# Tuning a minibinder against a bacterial Nudix hydrolase domain-containing protein

The starting design was a helical minibinder of 63 residues, modelled with its second and third helices lying against strands and loops of its target, a bacterial Nudix hydrolase domain-containing protein. All structures and changes in binding described here were computed, and none was measured.

Target sequence: MDRHEMLTRFQLQRPAPAHRLAIGGLSPAAVLIPVVMRDEGLSVLLTRRSPRLRHHGGQISFPGGRQDPGDENLIATALRETEEELGIPARLIEVIGTLNPLNTVSRFEVLPVLGLLDGNYPLILSPDEVDHAFEVPLTHLLDRRNHIPLTLSRGGKAHTIYWIPWQQHFIWGATASMINQLAQHLAK

Starting binder sequence: SRAERLYALSGDPEFVRRMMRVLEKFQAYYEAEGFSPEEIEAQLEKLHQAMLRELRELKAASQ

Co-folded model of the target and the binder:
């Protein structure tokens, strides 16, 4: 899948209806799904969270975080957090759109923001937040054969969560859910 | 065994069976990628520990 095909598929398909909780108390957050344009194809930039972080330390995640009072919107949140964590200025990121929000076990409502990034991006990691960064081919993440399902029953309803291997890494939790949502969105 | 540890935490044999199936699929992935038997065992143990940690977090969040 090249840039033109990805953009066409994203704009022709609407995201699935958002899963929403009826209760207040969820903190707004956003992440950037950074799609990197390279000569050999598209990839996605992912991070490993610093093992020193209280929540989800050592997990594979997209750059992002909580909304701050100064953020104009959640897209601004995703861009600000990406610059803080990875040193990538917002001006280098072409925002394509958003997927449906999802709720995390840590009580955030997370907006996934899809962005395009040229392969020449600067990378300056914030050591307190990010252990390292790496890229995964978009084709690997879009191939749902790589999304190993685990179906759970809670209160008579089925929930599917996903585990995604890549080399020495494994992706799960909210990150894998967002990747599965993206793959479903672009497959249509 | 990994199955016993998952059962001790979840109490649900069907859940354990499905989690063990995830480990089997990861093993197949690592074999196809050319990992050595020692590398595969190390990766499966890391995955198993992540499964246990996620399960404990889910239980704490539902309190």
């Amino acid at each position: 899948m090249d840039r033109h095909e990805m953009l066409t598929r994203f704009q022709l398909q609407r995201p699935a209806p958002a899963h929403r909780l009826a209760i207040g108390g969820l903190s707004p957050a956003a992440v950037l799904i950074p799609v990197v344009m390279r000569d050999e194809g598209l990839s996605v930039l992912l991070t490993r969270r610093s093992p020193r972080l209280r929540h989800h330390g050592g997990q594979i995640s997209f750059p992002g975080g909580r909304q701050d009072p100064g953020d104009e919107n959640l897209i601004a949140t995703a861009l600000r957090e990406t610059e803080e964590e990875l040193g990538i200025p917002a001006r280098l990121i072409e925002v394509i759109g958003t997927l449906n929000p999802l709720n995390t076990v840590s009580r955030f409502e997370v907006l996934p923001v899809l962005g395009l990034l040229d392969g020449n991006y600067p990378l300056i990691l914030s050591p307190d937040e990010v252990d390292h960064a790496f890229e995964v081919p978009l084709t690997h993440l879009l191939d749902r054969r790589n999304h190993i399902p685990l179906t759970l029953s809670r209160g008579g309803k089925a929930h599917t969560i996903y585990w995604i291997p890549w080399q020495q890494h494994f992706i799960w939790g909210a990150t894998a859910s967002m990747i599965n949502q993206l793959a479903q969105h672009l497959a249509k | 065994s990994r199955a016993e540890r998952l059962y001790a935490l979840s109490g649900d044999p069907e859940f354990v069976r499905r989690m063990m199936r995830v480990l089997e699929k990861f093993q197949a992935y690592y074999e196809a990628e050319g990992f050595s038997p020692e590398e595969i065992e190390a990766q499966l143990e890391k995955l198993h520990q992540a499964m246990l940690r996620e399960l404990r977090e889910l239980k704490a969040a539902s309190q």

Along binder helix 2, F15 and M19 rested against target L150, with F15 also reaching target L152, while R18 hydrogen-bonded to the backbone of target T151. Binder V22, K25 and F26 gathered around target I148, and binder Y29 lay over target P165 and W166. The following binder loop placed F35 beside target Q167 and Q168. From helix 3, binder K46, L47, A50 and M51 covered an aromatic patch formed by target W163, F170 and W172.

Each trial made one or two swaps in the working design, meaning the best variant up to that point.

## Helix 2 along the target's strands

Trial 1 combined V22L and Y29R, and predicted affinity was far lower. Binder V22 had nestled against target I148 and W163, while Y29 had supplied both a ring against target P165 and W166 and a hydrogen bond to the backbone of target Q167. The variant could not be placed reliably on the target. Leucine may have crowded the valine's site, or arginine may have been a poor substitute for the ring, but the pair could not be separated. Neither swap was kept.

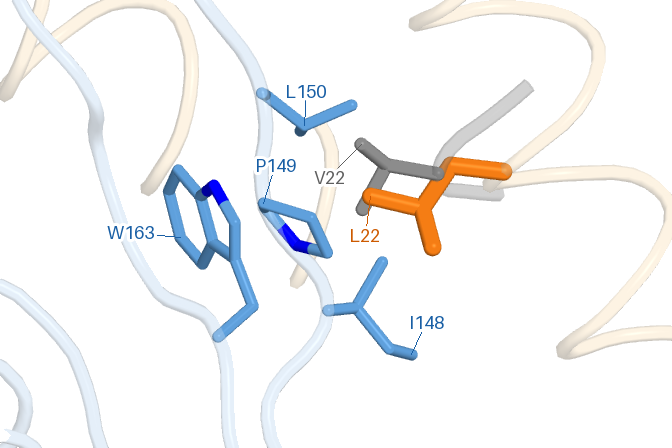
Binder V22L near target I148, P149, L150 and W163, with the old side chain in gray, the new one in orange and target residues in blue. Dashes in these pictures mark polar contacts in a single prediction; some don't hold up in repeat predictions, and the text doesn't count them.

In trial 2, F15V with Y29Q was predicted to be strongly deleterious. Again no dependable binding arrangement emerged. Valine offers less surface than phenylalanine for covering target L150 and L152, and glutamine has no aromatic face to lay against target P165. Both trials so far had removed Y29, which suggested that it mattered, although neither changed it alone. The starting sequence remained the working design.

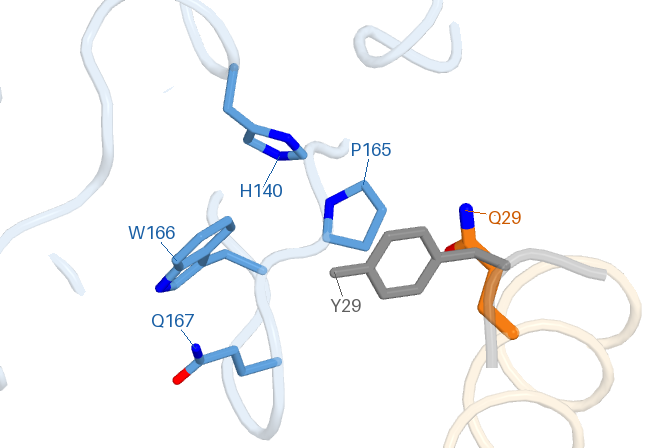
Binder Y29Q with target H140, P165, W166 and Q167.

## Helix 3 over the aromatic patch

Trial 3 made the single swap L47V, and predicted affinity was much higher. Valine touched the same target residues as leucine had, W163 and F170. The differences appeared elsewhere: binder V22 now reached target L150, and binder E54 formed a hydrogen bond with target W172. A plausible reading is that the shorter side chain let both helices settle more closely onto the target, since a hydrophobic residue can have suitable chemistry and still be too long for its site. L47V entered the working design.

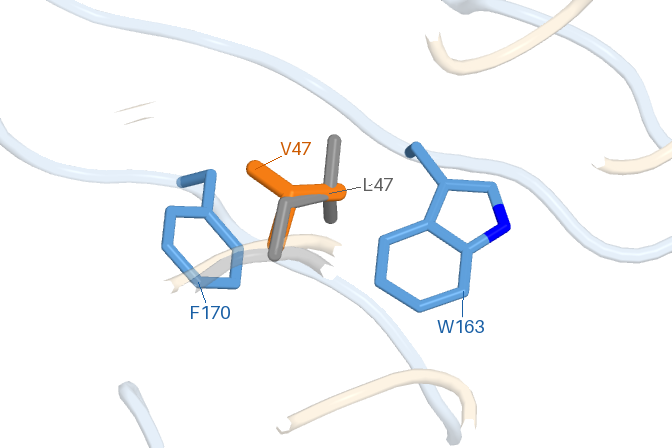
Binder L47V beside target W163 and F170.

The neighboring swap K46E, in trial 4, was predicted to be deleterious. Glutamate lay against target F170 as lysine had, and binder F35 gained a contact with target Q168, so the contacts alone did not explain the decline. Possibly a carboxylate was less comfortable beside the electron-rich ring than the long hydrocarbon stem of lysine. K46 was retained.

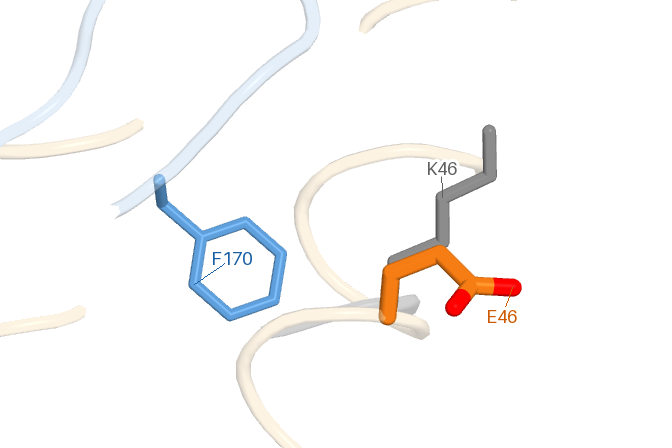
Binder K46E next to target F170.

## The ends of helix 2 and the interface rim

Trial 5 paired F15E with K25R and gave higher predicted affinity. In the working design, binder F15 had contacted only target L152. Glutamate preserved that contact while adding a hydrogen bond to the backbone of target S153 and a salt bridge with target R154. Binder M19 also gained a contact with target L152, and R25 leaned on target I148 just as K25 had. The new polar interactions were the likelier source of the gain, though neither swap was tested alone. Both were carried forward alongside L47V.

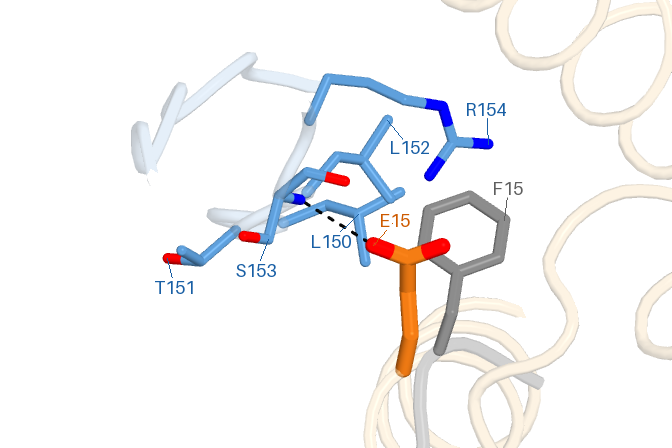
Binder F15E along target L150, T151, L152, S153 and R154.

S62W, near the end of helix 3, was predicted to be neutral in trial 6. Serine had made no lasting contact with the target, whereas tryptophan reached target R154 and H159. Helix ends are often mobile and exposed, which may be why the added contacts brought no clear benefit. The working design kept S62.

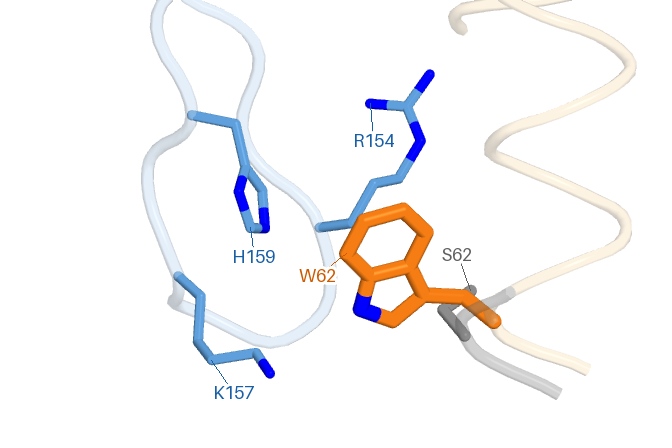
Binder S62W with target R154, K157 and H159.

Trial 7 introduced L9M in helix 1, and predicted affinity was essentially unchanged. Neither leucine nor methionine engaged the target consistently, so this exchange of similar hydrophobic residues probably had little to act on. It was not adopted.

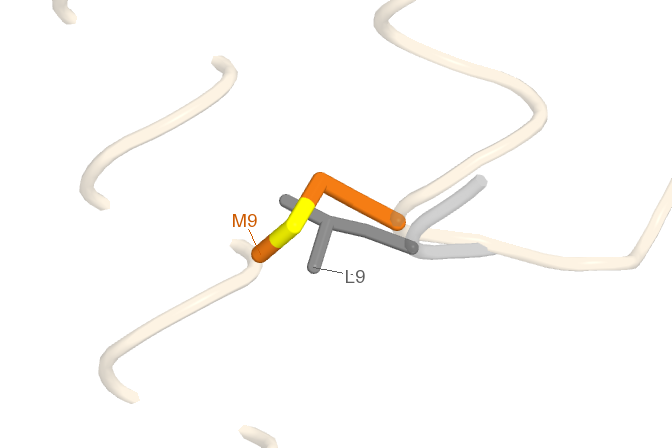
Binder L9M, with no target residue near enough to be drawn.

For trial 8, E33L and F35Y together were predicted to be neutral. Binder position 33 only grazed target Q167, whether it held glutamate or leucine. In the binder's loop, F35 had rested against target Q167 and Q168, and tyrosine instead hydrogen-bonded to the backbone of Q168. One modest interaction may simply have replaced another, and both swaps were set aside.

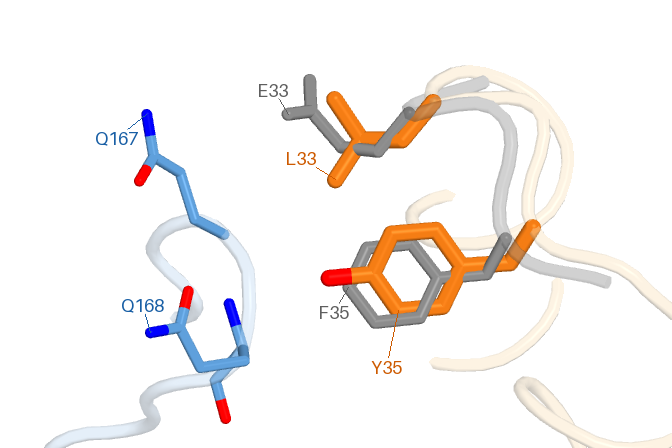
Binder F35Y and E33L beside target Q167 and Q168.

Trial 9 returned to helix 1 with L9D, which left predicted affinity about the same. Unlike leucine, aspartate came just within reach of target R154, and binder L58 picked up a contact with target H159. With both methionine and aspartate tolerated, position 9 appeared to contribute little to the interface. L9 stayed in place.

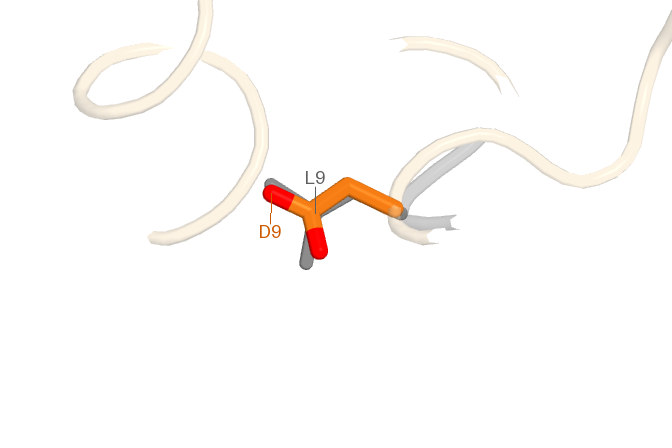
Binder L9D, shown without target residues because none lies close enough to draw.

## Charged residues around the hydrophobic center

In trial 10, K46M was predicted to be neutral. Methionine maintained the contact that lysine had made with target F170. This helped to interpret trial 4: because the positive charge could be removed at no clear cost, the penalty for glutamate more likely came from introducing a negative group or from offering the ring less nonpolar surface. The working design still carried K46.

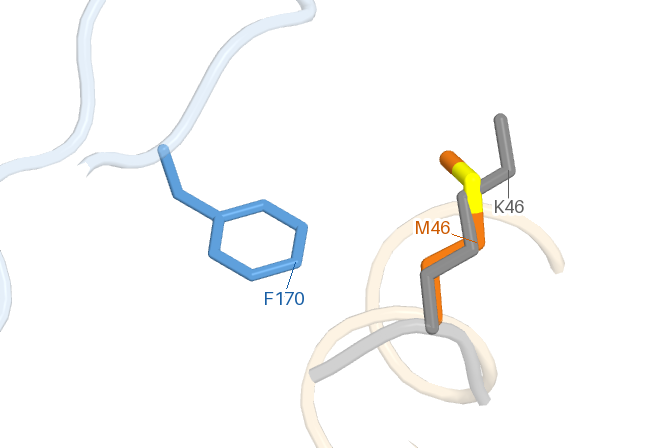
Binder K46M against target F170.

Trial 11 reversed two charges with E15K and E54K, and predicted affinity fell sharply. Binder E15 had paired with target R154, and binder E54 had lain against target I161 and W172. No trustworthy complex was obtained for the variant, so its contacts were unknown. Lysine at position 15 would be expected to turn the attraction to R154 into repulsion, but the swap at position 54 could also have contributed. Both glutamates were retained.

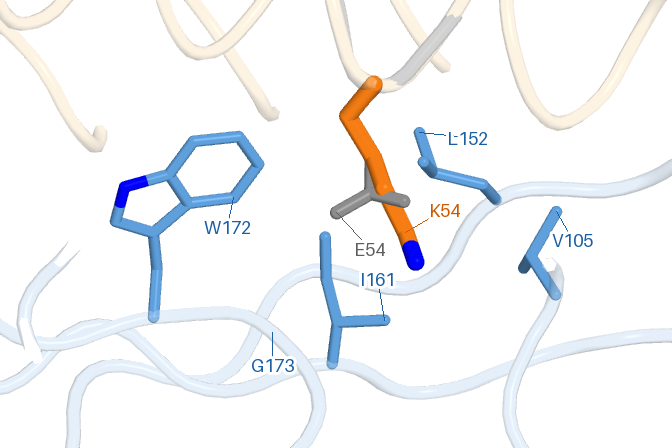
Binder E54K, with the variant superimposed on the earlier design's pose, among target V105, L152, I161, W172 and G173.

Another charge reversal, R53E in trial 12, was predicted to be neutral. Arginine had only brushed target H56, G57, Q59 and W172, and glutamate had no persistent partner. Proximity to several residues evidently did not make this side chain an important one. The swap was not carried forward.

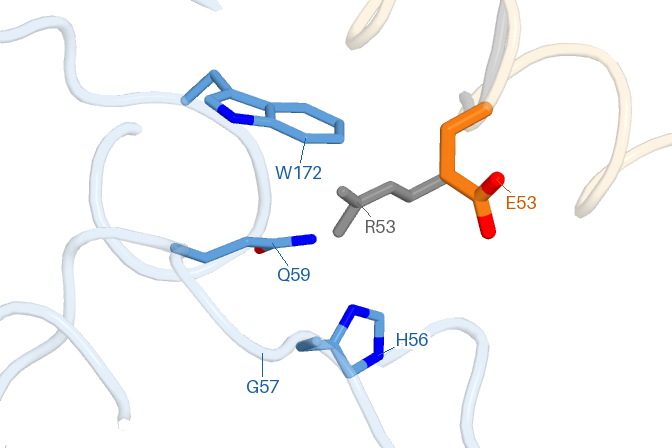
Binder R53E near target H56, G57, Q59 and W172.

## The middle of the interface and its flanks

Trial 13 brought together M51W and K59Q, a pair predicted to be strongly deleterious. Binder M51 had touched target W163, and tryptophan extended this to target L150. However, binder V22 and V47 both lost their contacts with W163. Position 59 had no stable contact before or after, so suspicion fell mainly on the large indole ring, which may have wedged its neighbors away from the target. The working design was left as it was.

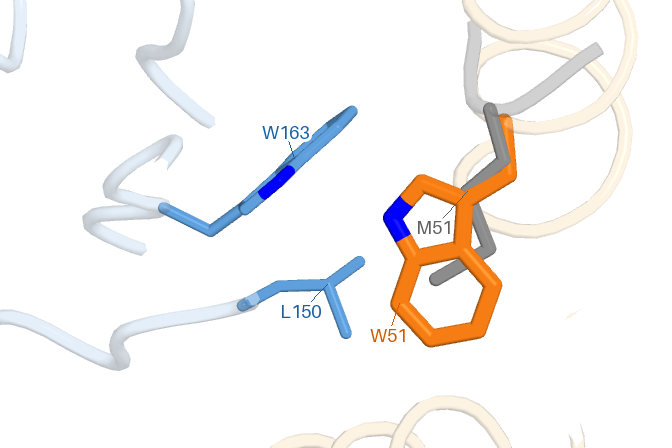
Binder M51W with target L150 and W163.

Predicted affinity hardly moved with L55D in trial 14. Leucine had skimmed target L152 and R154, whereas aspartate formed a salt bridge with R154. Binder L58 gained a contact with target H159, but binder K59 came against the like-charged R154, and binder E54 lost its contact with target W172. These changes may have cancelled out, which illustrates why a new salt bridge has to be judged with its surroundings. L55 was kept.

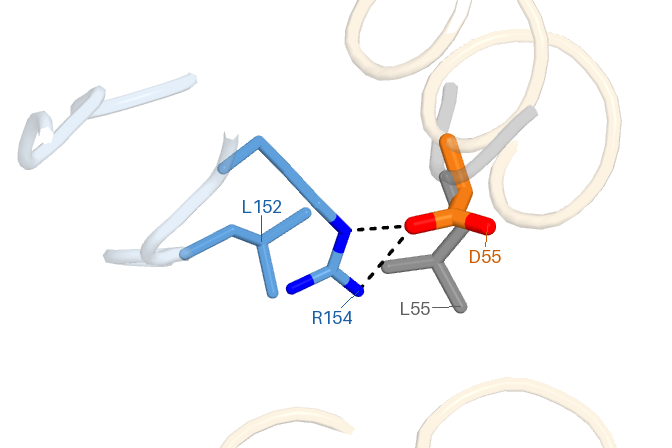
Binder L55D beside target L152 and R154.

Trial 15 tested V22I with A50E, and predicted affinity was much lower. Isoleucine still met target I148, L150 and W163, and glutamate met target W163, F170 and W172 as alanine had. Binder M19, however, lost touch with target L152. Confining a carboxylate among aromatic rings is usually costly because it must shed water, and the extra carbon at position 22 might also have shifted helix 2. Either could have been responsible, and neither swap was adopted.

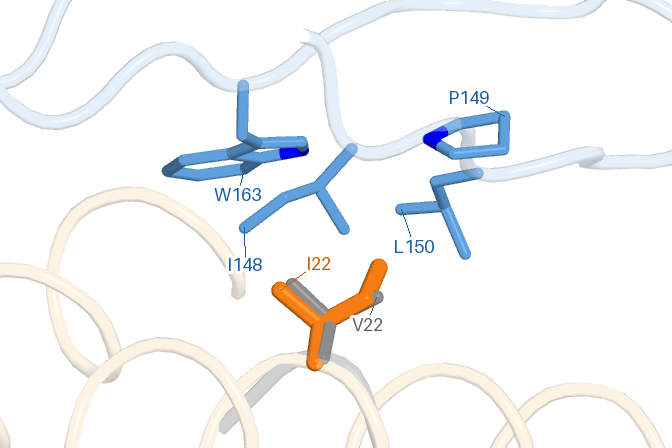
Binder V22I among target I148, P149, L150 and W163.

Q43N, in trial 16, was predicted to be neutral. Glutamine had rested against target Q168 and hydrogen-bonded to its backbone, while the shorter asparagine made only glancing contact. Water can readily replace a hydrogen bond at the edge of an interface, which may explain the tolerance. Q43 remained.

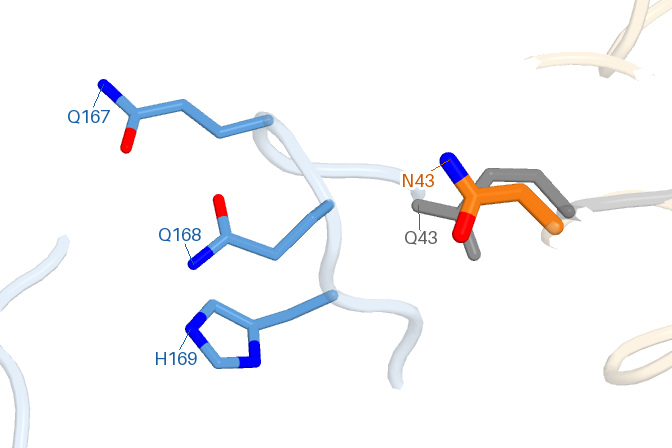
Binder Q43N with target Q167, Q168 and H169.

In trial 17, K46M combined with A50L was predicted to be highly deleterious. The partners were unchanged: target F170 for position 46, and target W163, F170 and W172 for position 50. Since K46M alone had been neutral in the same working design, A50L was the probable cause. Leucine is hydrophobic, so its size was the likelier problem, and a lack of room would also fit the result with glutamate in trial 15. The working design kept K46 and A50.

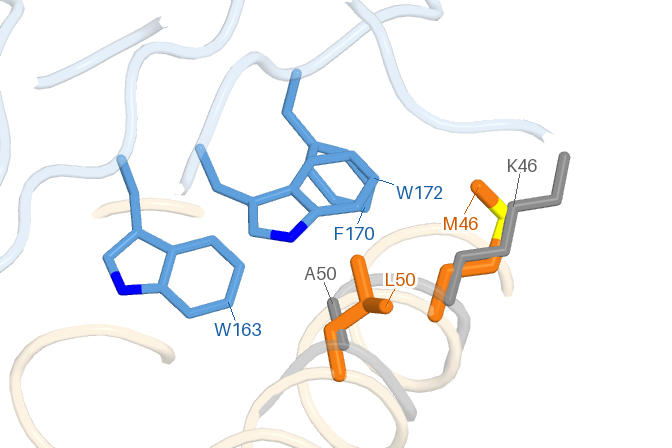
Binder A50L and K46M over target W163, F170 and W172.

Trial 18 joined E15S to V47Y and gave far lower predicted affinity. The variant had no well-defined position on the target. Serine could not reproduce the salt bridge between binder E15 and target R154, and tyrosine placed a large ring where valine had fitted against target W163 and F170. Crowding would agree with the earlier preference for valine over leucine, although this trial could not divide the loss between the swaps. Both were discarded.

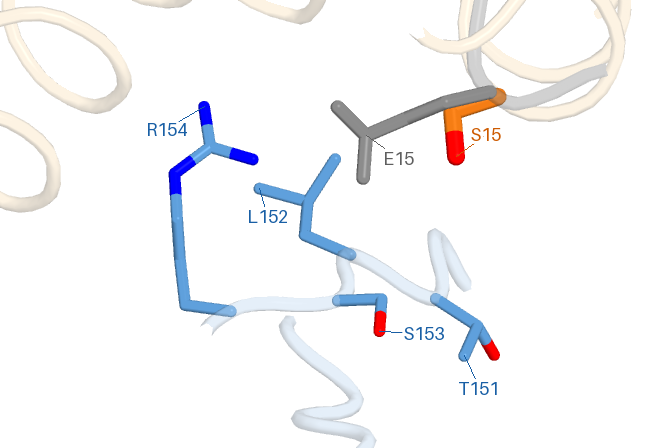
Binder E15S, with the variant overlaid on the earlier design's pose, beside target T151, L152, S153 and R154.

## The interface as a whole

The best design overall was the one from trial 5, carrying F15E, K25R and L47V. Its predicted affinity was much higher than that of the starting design, and its interface was modelled with confidence.

Final binder sequence: SRAERLYALSGDPEEVRRMMRVLERFQAYYEAEGFSPEEIEAQLEKVHQAMLRELRELKAASQ

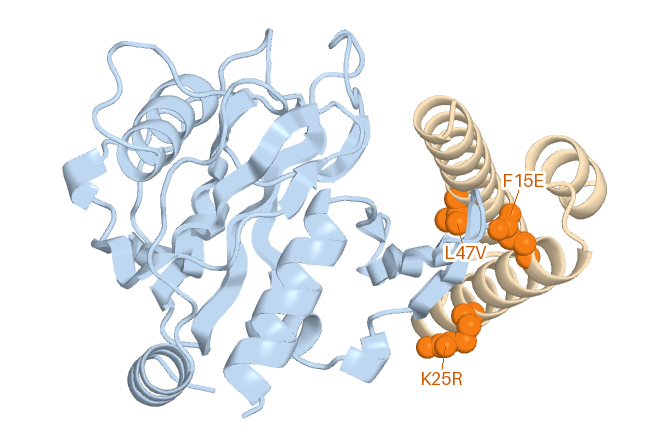
The whole final complex, with the target in pale blue, the binder in pale orange and the side chains that differ from the start as orange spheres.

The predictions favored a close hydrophobic fit over target W163, F170 and W172, with compact binder residues at its center: valine at position 47 and alanine at 50, next to a flexible methionine at 51. Lysine or methionine served at position 46. On helix 2, binder M19, V22 and F26 covered the surface running from target L152 through L150 to I148, and Y29 joined aromatic contact to a backbone hydrogen bond. The case for M19 and F26, as for the hydrogen bond from R18, rested on the modelled structure alone, because they were never swapped.

Beside target S153 and R154, the predictions favored glutamate at binder position 15, which arrived together with arginine at 25. The swaps tried at binder positions 9, 33, 35, 43, 53, 55 and 62 made little difference, even when they added contacts. The predictions argued most directly against glutamate at position 46 and extra bulk at 47 or 50. With less certainty, because those swaps came in pairs, they also argued against enlarging residue 22 or 51, replacing Y29, giving up the negative charge at 15 or reversing it at 54.